# Fitting a minibinder to a RatA family toxin

The surface covered in this tutorial runs across two neighbouring parts of the target: a strand and loop bearing proline and methionine, and the start of a helix where leucines sit among arginines. The target is a type II toxin-antitoxin system RatA family toxin from a Xanthomonadales bacterium, possibly just one domain of it.

Target sequence: MTVVHRSAIVPLPASALYALVNNVRDYPRWFNWCEGSEVLAEDEHSMHARLDLKVGPMQTAFSTHNRLWPDQRIELSLTDGPLESLSGAWTFKALGEQGCRVGLDLRFEFGGRLLGEAFRRGFEHLANRMVDDFVRVARAQAAEKKHD

The binder has 93 residues and meets this surface mainly with its second and third helices.

Starting binder: GGGESEEERRRKRRRIRELLEKLAEETPNEELKNAIRIIIREIDKMDEDGGDDDDDDELFFFLKEFLRSVLEIMNLSPEEQEIVERLLEIVDQ

In silico complex, binder last:
Amino acid sequence: MTVVHRSAIVPLPASALYALVNNVRDYPRWFNWCEGSEVLAEDEHSMHARLDLKVGPMQTAFSTHNRLWPDQRIELSLTDGPLESLSGAWTFKALGEQGCRVGLDLRFEFGGRLLGEAFRRGFEHLANRMVDDFVRVARAQAAEKKHD
Amino acid sequence: GGGESEEERRRKRRRIRELLEKLAEETPNEELKNAIRIIIREIDKMDEDGGDDDDDDELFFFLKEFLRSVLEIMNLSPEEQEIVERLLEIVDQ
């Protein structure tokens, strides 16, 4: 069982960070580690999505069922993929009107003797950079809006 | 990647691919053969898509962890161990 815990404080509203993280459809446009995405189903309180991620040289697809608390939290659970288990959450804690602590907590497990450890370490590496990558996109979009 | 051109990176991927094929042919272990075939397939996809420096760095990181697992878990013949050591030299720089 591998655990990843990352957070960052960002001078942007919680709603902005939540909207980016929940915009699964745009991940392939924003991130070189995401080759594709598909929203399989969604409503006000949930989303079922599939992501094609690069872990090292390996393209791996997995699906999650996400429970949604707008501007506050997105809970993730694995529905399909090569992992034995995946669960976790994105959190968005408002720090005044203009700030947010964005966090990611993941727990996951890969099976297999030879490839499993490489996948686990590679996915751990990817997960540890996700918060920073989303913050980078959020800052770029905020700068673009100010110049419009 | 301060010292490596795209052509040099492609040569590295090709050399890695060749050594992985040799290892797959040499080993009687079906688990190892299958793992190697999966990795080779993904390297071939990288060559088709035109990988960049970040893709190569992620490949080398992944391969290093895989090869370490092979050395730790498996009883390798001298020929297999030589191939793994050559692969590690390339991916460790």

Every structure and binding effect described here is computed, not measured. Mutations are always in the binder, and each variant is made from and compared with the baseline, the best design so far.

## Facing the target's helix

What does methionine in place of Phe66 do? It is predicted to bind worse. Phe66, on the third helix, rests against the target's Leu114 and Leu115. The variant cannot be placed reliably, but a flexible chain may be a poor substitute for a broad ring.

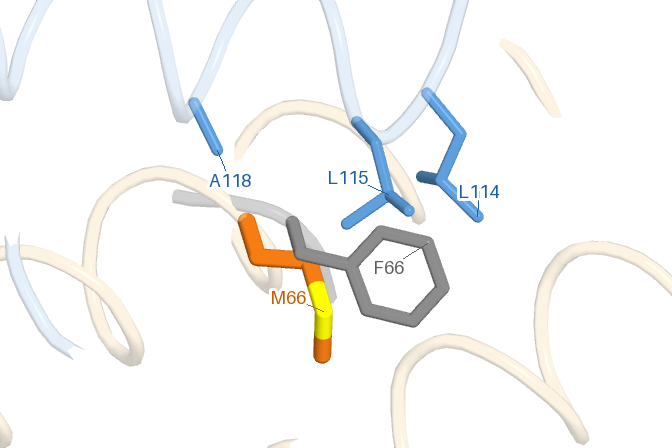
Methionine (orange) in place of Phe66 (gray), with the target's Leu114, Leu115 and Ala118 in blue. The close-ups each come from a single predicted structure, whose polar contacts are dashed; the text follows the consensus of the predictions, so the two can differ.

How about glutamine in place of Glu65, next door? This is predicted to be tolerated, and the baseline stands. Glutamine keeps glutamate's packing against the target's Ala118 and Arg121 but loses the salt bridge to Arg121, so that bridge appears dispensable.

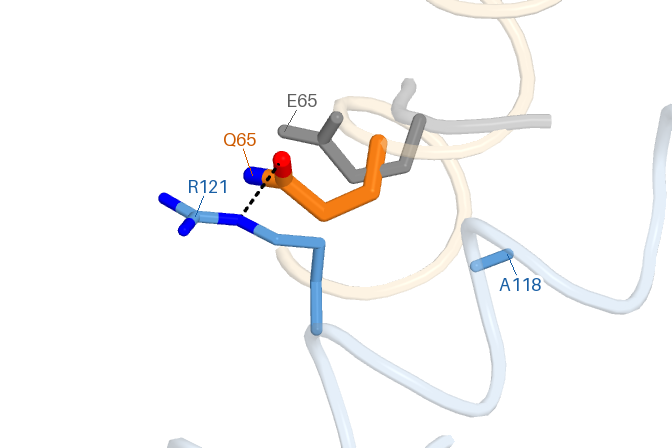
Glutamine in place of Glu65, near the target's Ala118 and Arg121.

Can valine serve in place of Phe66? It is expected to hurt. No dependable pose emerges; valine is hydrophobic, but probably too short to cover the target's two leucines.

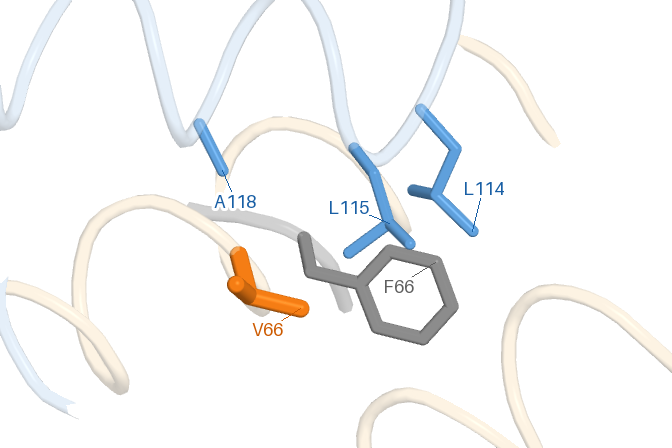
Valine in place of Phe66, near the target's Leu114, Leu115 and Ala118.

And isoleucine in place of Phe66? It is predicted to bind far worse, again with an uncertain pose. Like valine, it lacks a ring and branches near the backbone, which suits helices less well. The contacts do not explain why it fares worse than valine.

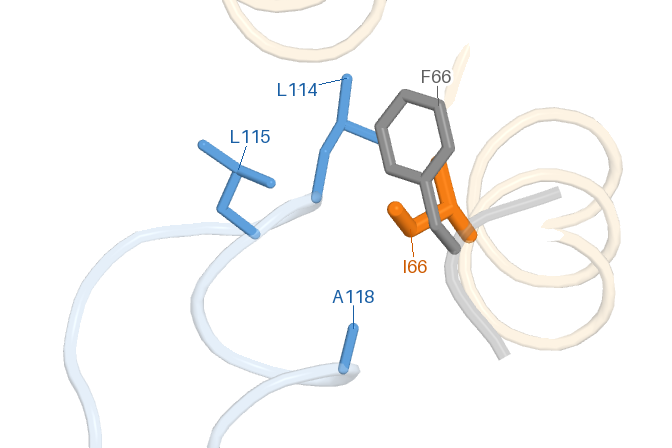
Isoleucine in place of Phe66, near the target's Leu114, Leu115 and Ala118.

What follows from threonine in place of Ile39, on the second helix? The mutation is predicted to diminish binding. Ile39 lies against the target's Leu115, and a smaller, polar side chain plausibly covers it less well, though the variant's position is unresolved.

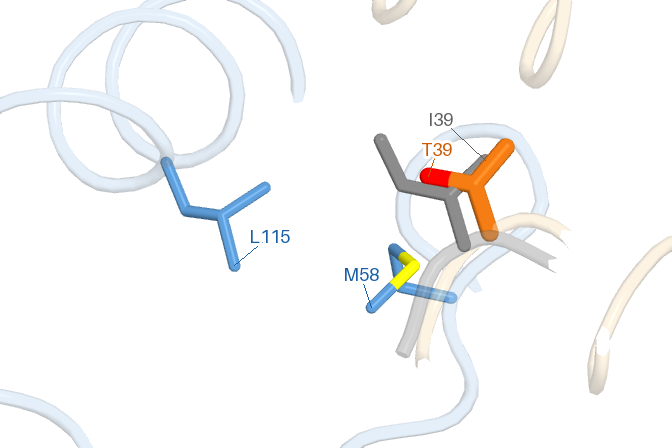
Threonine in place of Ile39, overlaid on the baseline pose, with the target's Met58 and Leu115.

What about lysine in place of Glu65? This is predicted to be very damaging, and no reliable complex is modelled. Since neutral glutamine is tolerated, the likely trouble is a positive charge arriving beside the target's Arg121.

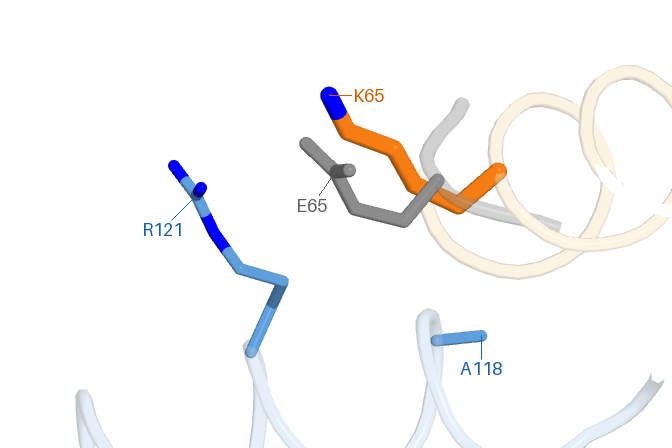
Lysine in place of Glu65, near the target's Ala118 and Arg121.

How does phenylalanine fare in place of Glu65? It is predicted to bind better and becomes the baseline. The ring gives up the salt bridge, keeps contact with the target's Ala118 and Arg121, and reaches its Glu117. Broader coverage of these side chains' carbon atoms may outweigh both the lost bridge and the binder's Ile38 leaving the target's Leu115.

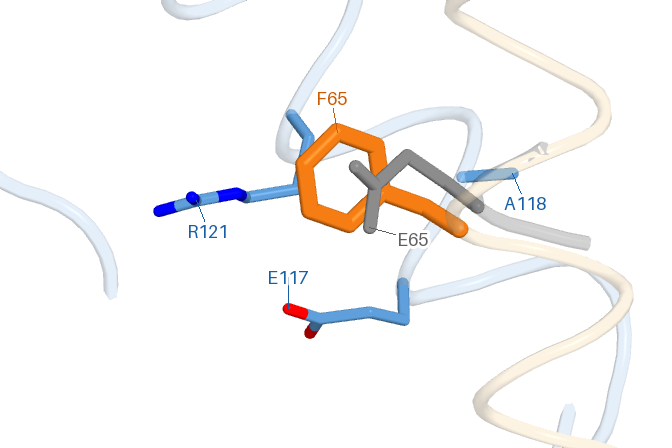
Phenylalanine in place of Glu65, near the target's Glu117, Ala118 and Arg121.

What changes with lysine in place of Ile73, late in the third helix? Predicted binding is about the same, so isoleucine stays. Isoleucine touches the target's Arg113 and Leu114; lysine keeps only Arg113 but adds hydrogen bonds to it, involving the backbone. The binder's Ile39 also loses the target's Leu115, so gains and losses may cancel.

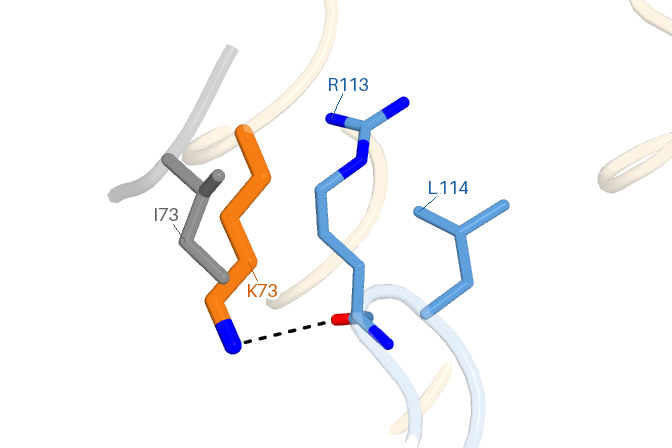
Lysine in place of Ile73, near the target's Arg113 and Leu114.

## Across the target's loops

What happens with phenylalanine in place of Met46, methionine in place of Asp55 and leucine in place of Phe65? The trio is predicted to bind much more weakly. Position 46 loses the target's Pro57, position 55 trades a salt bridge with the target's Lys54 for a glancing touch, and leucine misses the target's Glu117. The binder's Phe62 also loses the target's Gly56. No single mutation can be blamed.

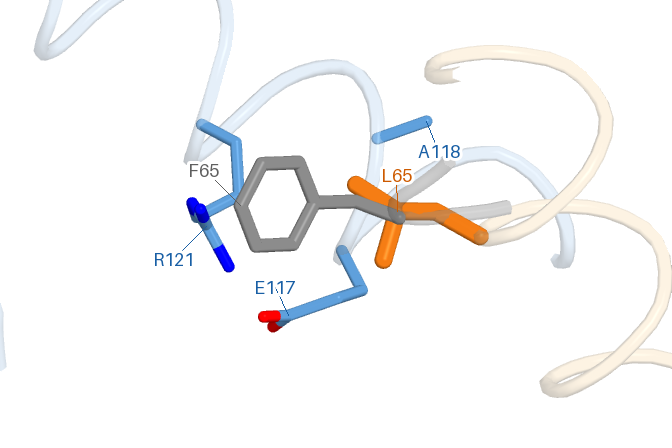
Leucine in place of Phe65, near the target's Glu117, Ala118 and Arg121.

Could leucine work in place of Phe62? It is expected to hurt badly. Phe62 spans the target's Gly56, Pro57 and Met58 on one side and its Leu115, Ala118 and Phe119 on the other. The variant has no trustworthy pose, and leucine is probably too small to bridge both surfaces.

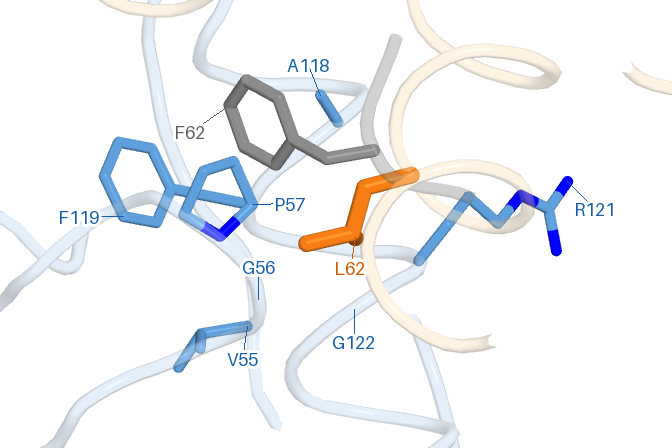
Leucine in place of Phe62, with target residues including Pro57, Ala118 and Phe119.

What is the effect of isoleucine in place of Glu31? It is predicted to diminish binding sharply. Glu31, on the second helix, packs against the target's Arg113 and Leu114 and forms a salt bridge with Arg113. Isoleucine cannot pair charges, a possible reason the complex becomes uncertain.

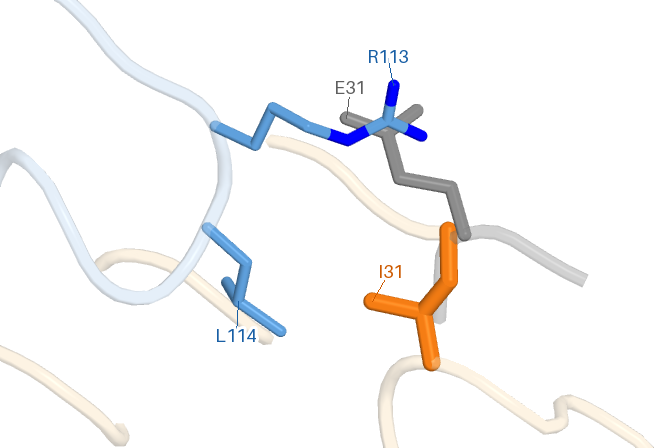
Isoleucine in place of Glu31, near the target's Arg113 and Leu114.

How about aspartate in place of Glu31, lysine in place of Asp55 and methionine in place of Phe62? Together they are predicted to be very damaging, leaving the pose in doubt. Aspartate shortens the reach toward the target's Arg113, lysine puts a like charge near its Lys54, and methionine removes the central ring. Any of these could contribute.

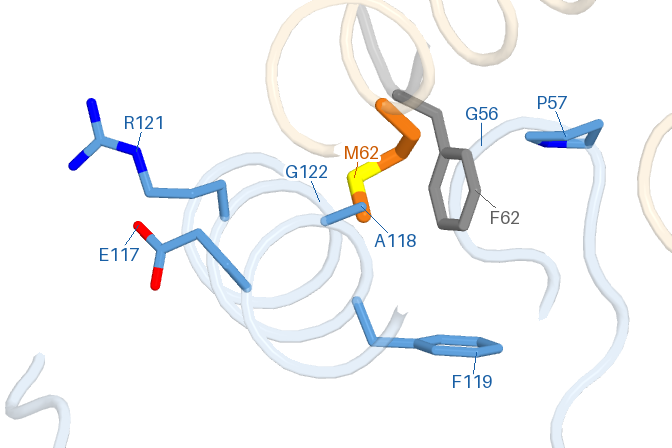
Methionine in place of Phe62, overlaid on the baseline pose, with target residues including Pro57, Ala118 and Phe119.

What comes of lysine in place of Ile38, on the second helix? It is predicted to boost binding and is carried forward. Isoleucine sits against the target's Met58, whereas lysine only grazes Met58 and Leu115. These contacts do not account for the gain.

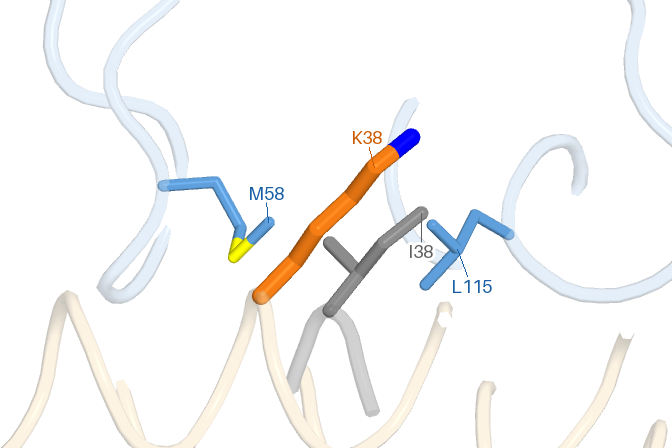
Lysine in place of Ile38, near the target's Met58 and Leu115.

## Around the rim

Does serine in place of Glu58 matter? It is predicted to be tolerated, without displacing the baseline. Serine still touches the target's Gly56 but drops a hydrogen bond to its His125 and a salt bridge to its Arg129. Those polar links may add little because water competes for them.

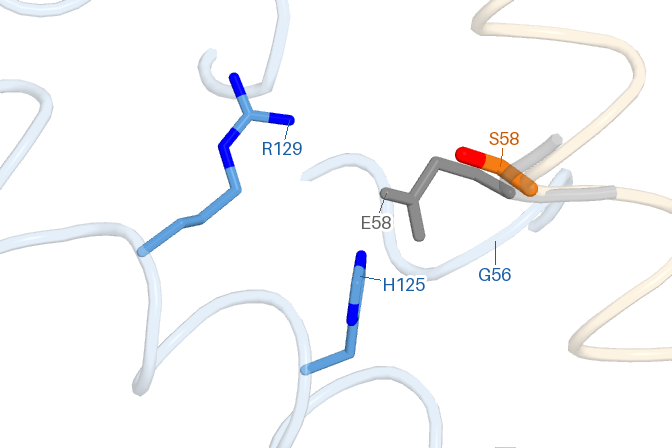
Serine in place of Glu58, near the target's Gly56, His125 and Arg129.

What about glutamine in place of Glu21, glycine in place of Glu42 and lysine in place of Ile73? The combination is predicted to be advantageous, and all three enter the baseline. Position 21, on the first helix, has no lasting target contact either way. Glycine only brushes the target's Pro57, where glutamate covered Pro57 and Met58. Lysine again trades the target's Leu114 for hydrogen bonds to its Arg113.

Elsewhere, the binder's Lys38 settles against the target's Met58 and its Phe62 reaches the target's Val55, while its Glu58 leaves the target's Gly56 and its Asp49 nears the like-charged target Glu35. Lys73 alone made no clear difference earlier, so the credit belongs to the set.

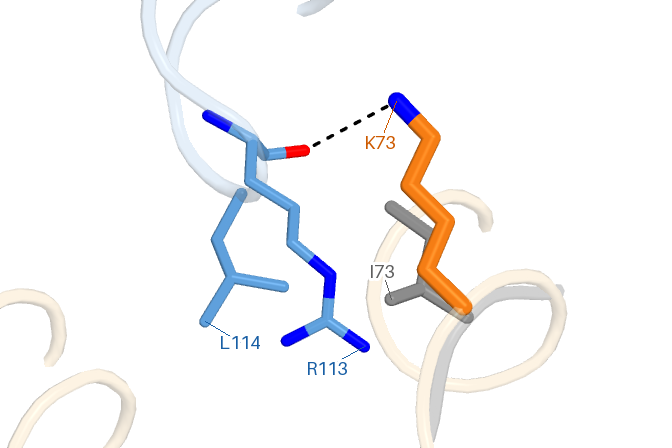
Lysine in place of Ile73, with the target's Arg113 and Leu114.

What results from lysine in place of Asp49, glutamate in place of Asp54 and alanine in place of Ser69? Predicted binding hardly moves, and none is kept. Lys49 turns a like-charge encounter with the target's Glu35 into a salt bridge, and Glu54 gains one with the target's Arg129. Position 69 still skims the target's Leu114 but no longer its Glu117. Extra bridges at the edge apparently need not help.

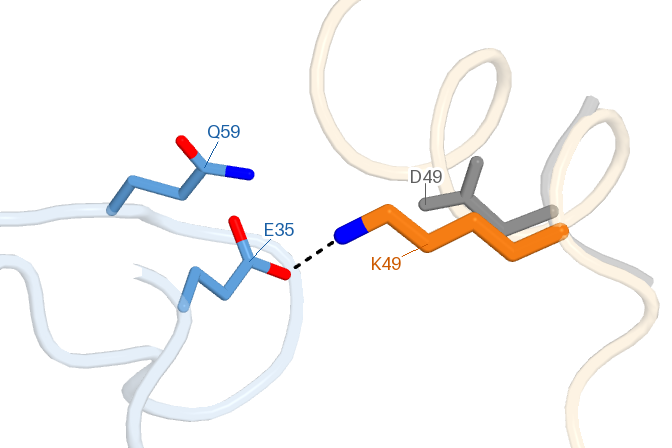
Lysine in place of Asp49, near the target's Glu35 and Gln59.

And glutamate in place of Arg68, on the third helix? It is expected neither to help nor to hurt, so arginine remains. Neither side chain makes consistent contact with the target, which may be why reversing the charge matters little.

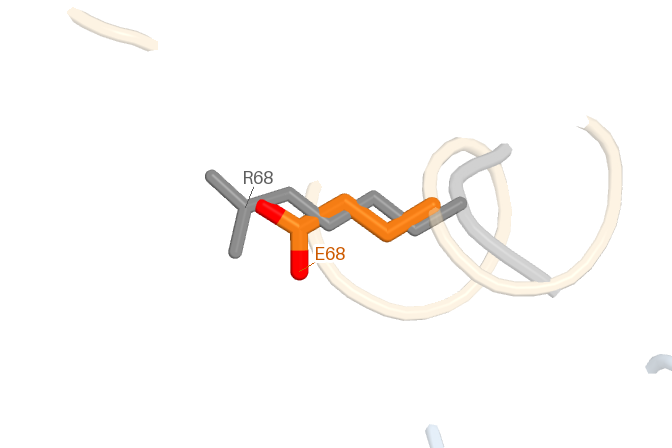
Glutamate in place of Arg68, with no target residue close enough to draw.

How does the binder fare with isoleucine in place of Gly42, tyrosine in place of Glu58 and proline in place of Phe66? It is predicted to bind far worse, with no settled pose. Isoleucine adds bulk near the target's Pro57, tyrosine replaces the hydrogen-bond partner of its His125, and proline removes the ring from its Leu114 and Leu115. Proline also disrupts helices, but its share cannot be separated.

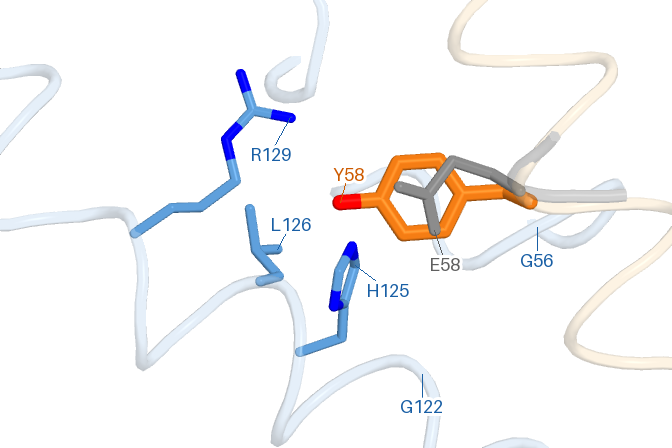
Tyrosine in place of Glu58, overlaid on the baseline pose, with target residues including Gly56, His125 and Arg129.

## The whole interface

The best design carries Gln21, Lys38, Gly42, Phe65 and Lys73. It is predicted to bind far better than the starting binder, with a confidently modelled interface.

Final binder: GGGESEEERRRKRRRIRELLQKLAEETPNEELKNAIRKIIRGIDKMDEDGGDDDDDDELFFFLKFFLRSVLEKMNLSPEEQEIVERLLEIVDQ

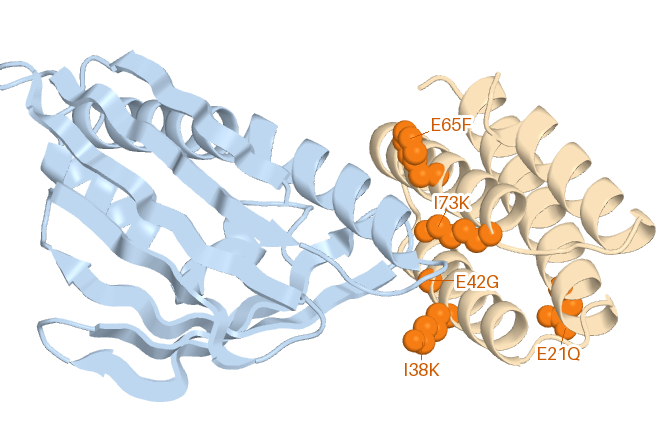
The final complex, with the target pale blue, the binder pale orange and the side chains that differ from the start as orange spheres.

The predictions favor three phenylalanines on the binder's third helix: Phe62 between the target's Pro57 loop and helix, Phe65 over its Ala118 and Arg121, and Phe66 against its Leu114 and Leu115. On the second helix, they favor hydrophobic Ile39 against the target's Leu115 and acidic Glu31 beside its Arg113. Lysine is preferred to isoleucine at binder position 38, for unclear reasons, while Gln21 and Gly42 are supported only together with Lys73.

Binder positions 58, 68 and 73 appear more forgiving, and added salt bridges at the rim bring no clear predicted gain. The changes to avoid are removing the rings at binder positions 62 or 66, making position 39 small and polar, replacing Glu31 with a hydrophobic residue, and putting a positive charge at position 65 beside the target's Arg121.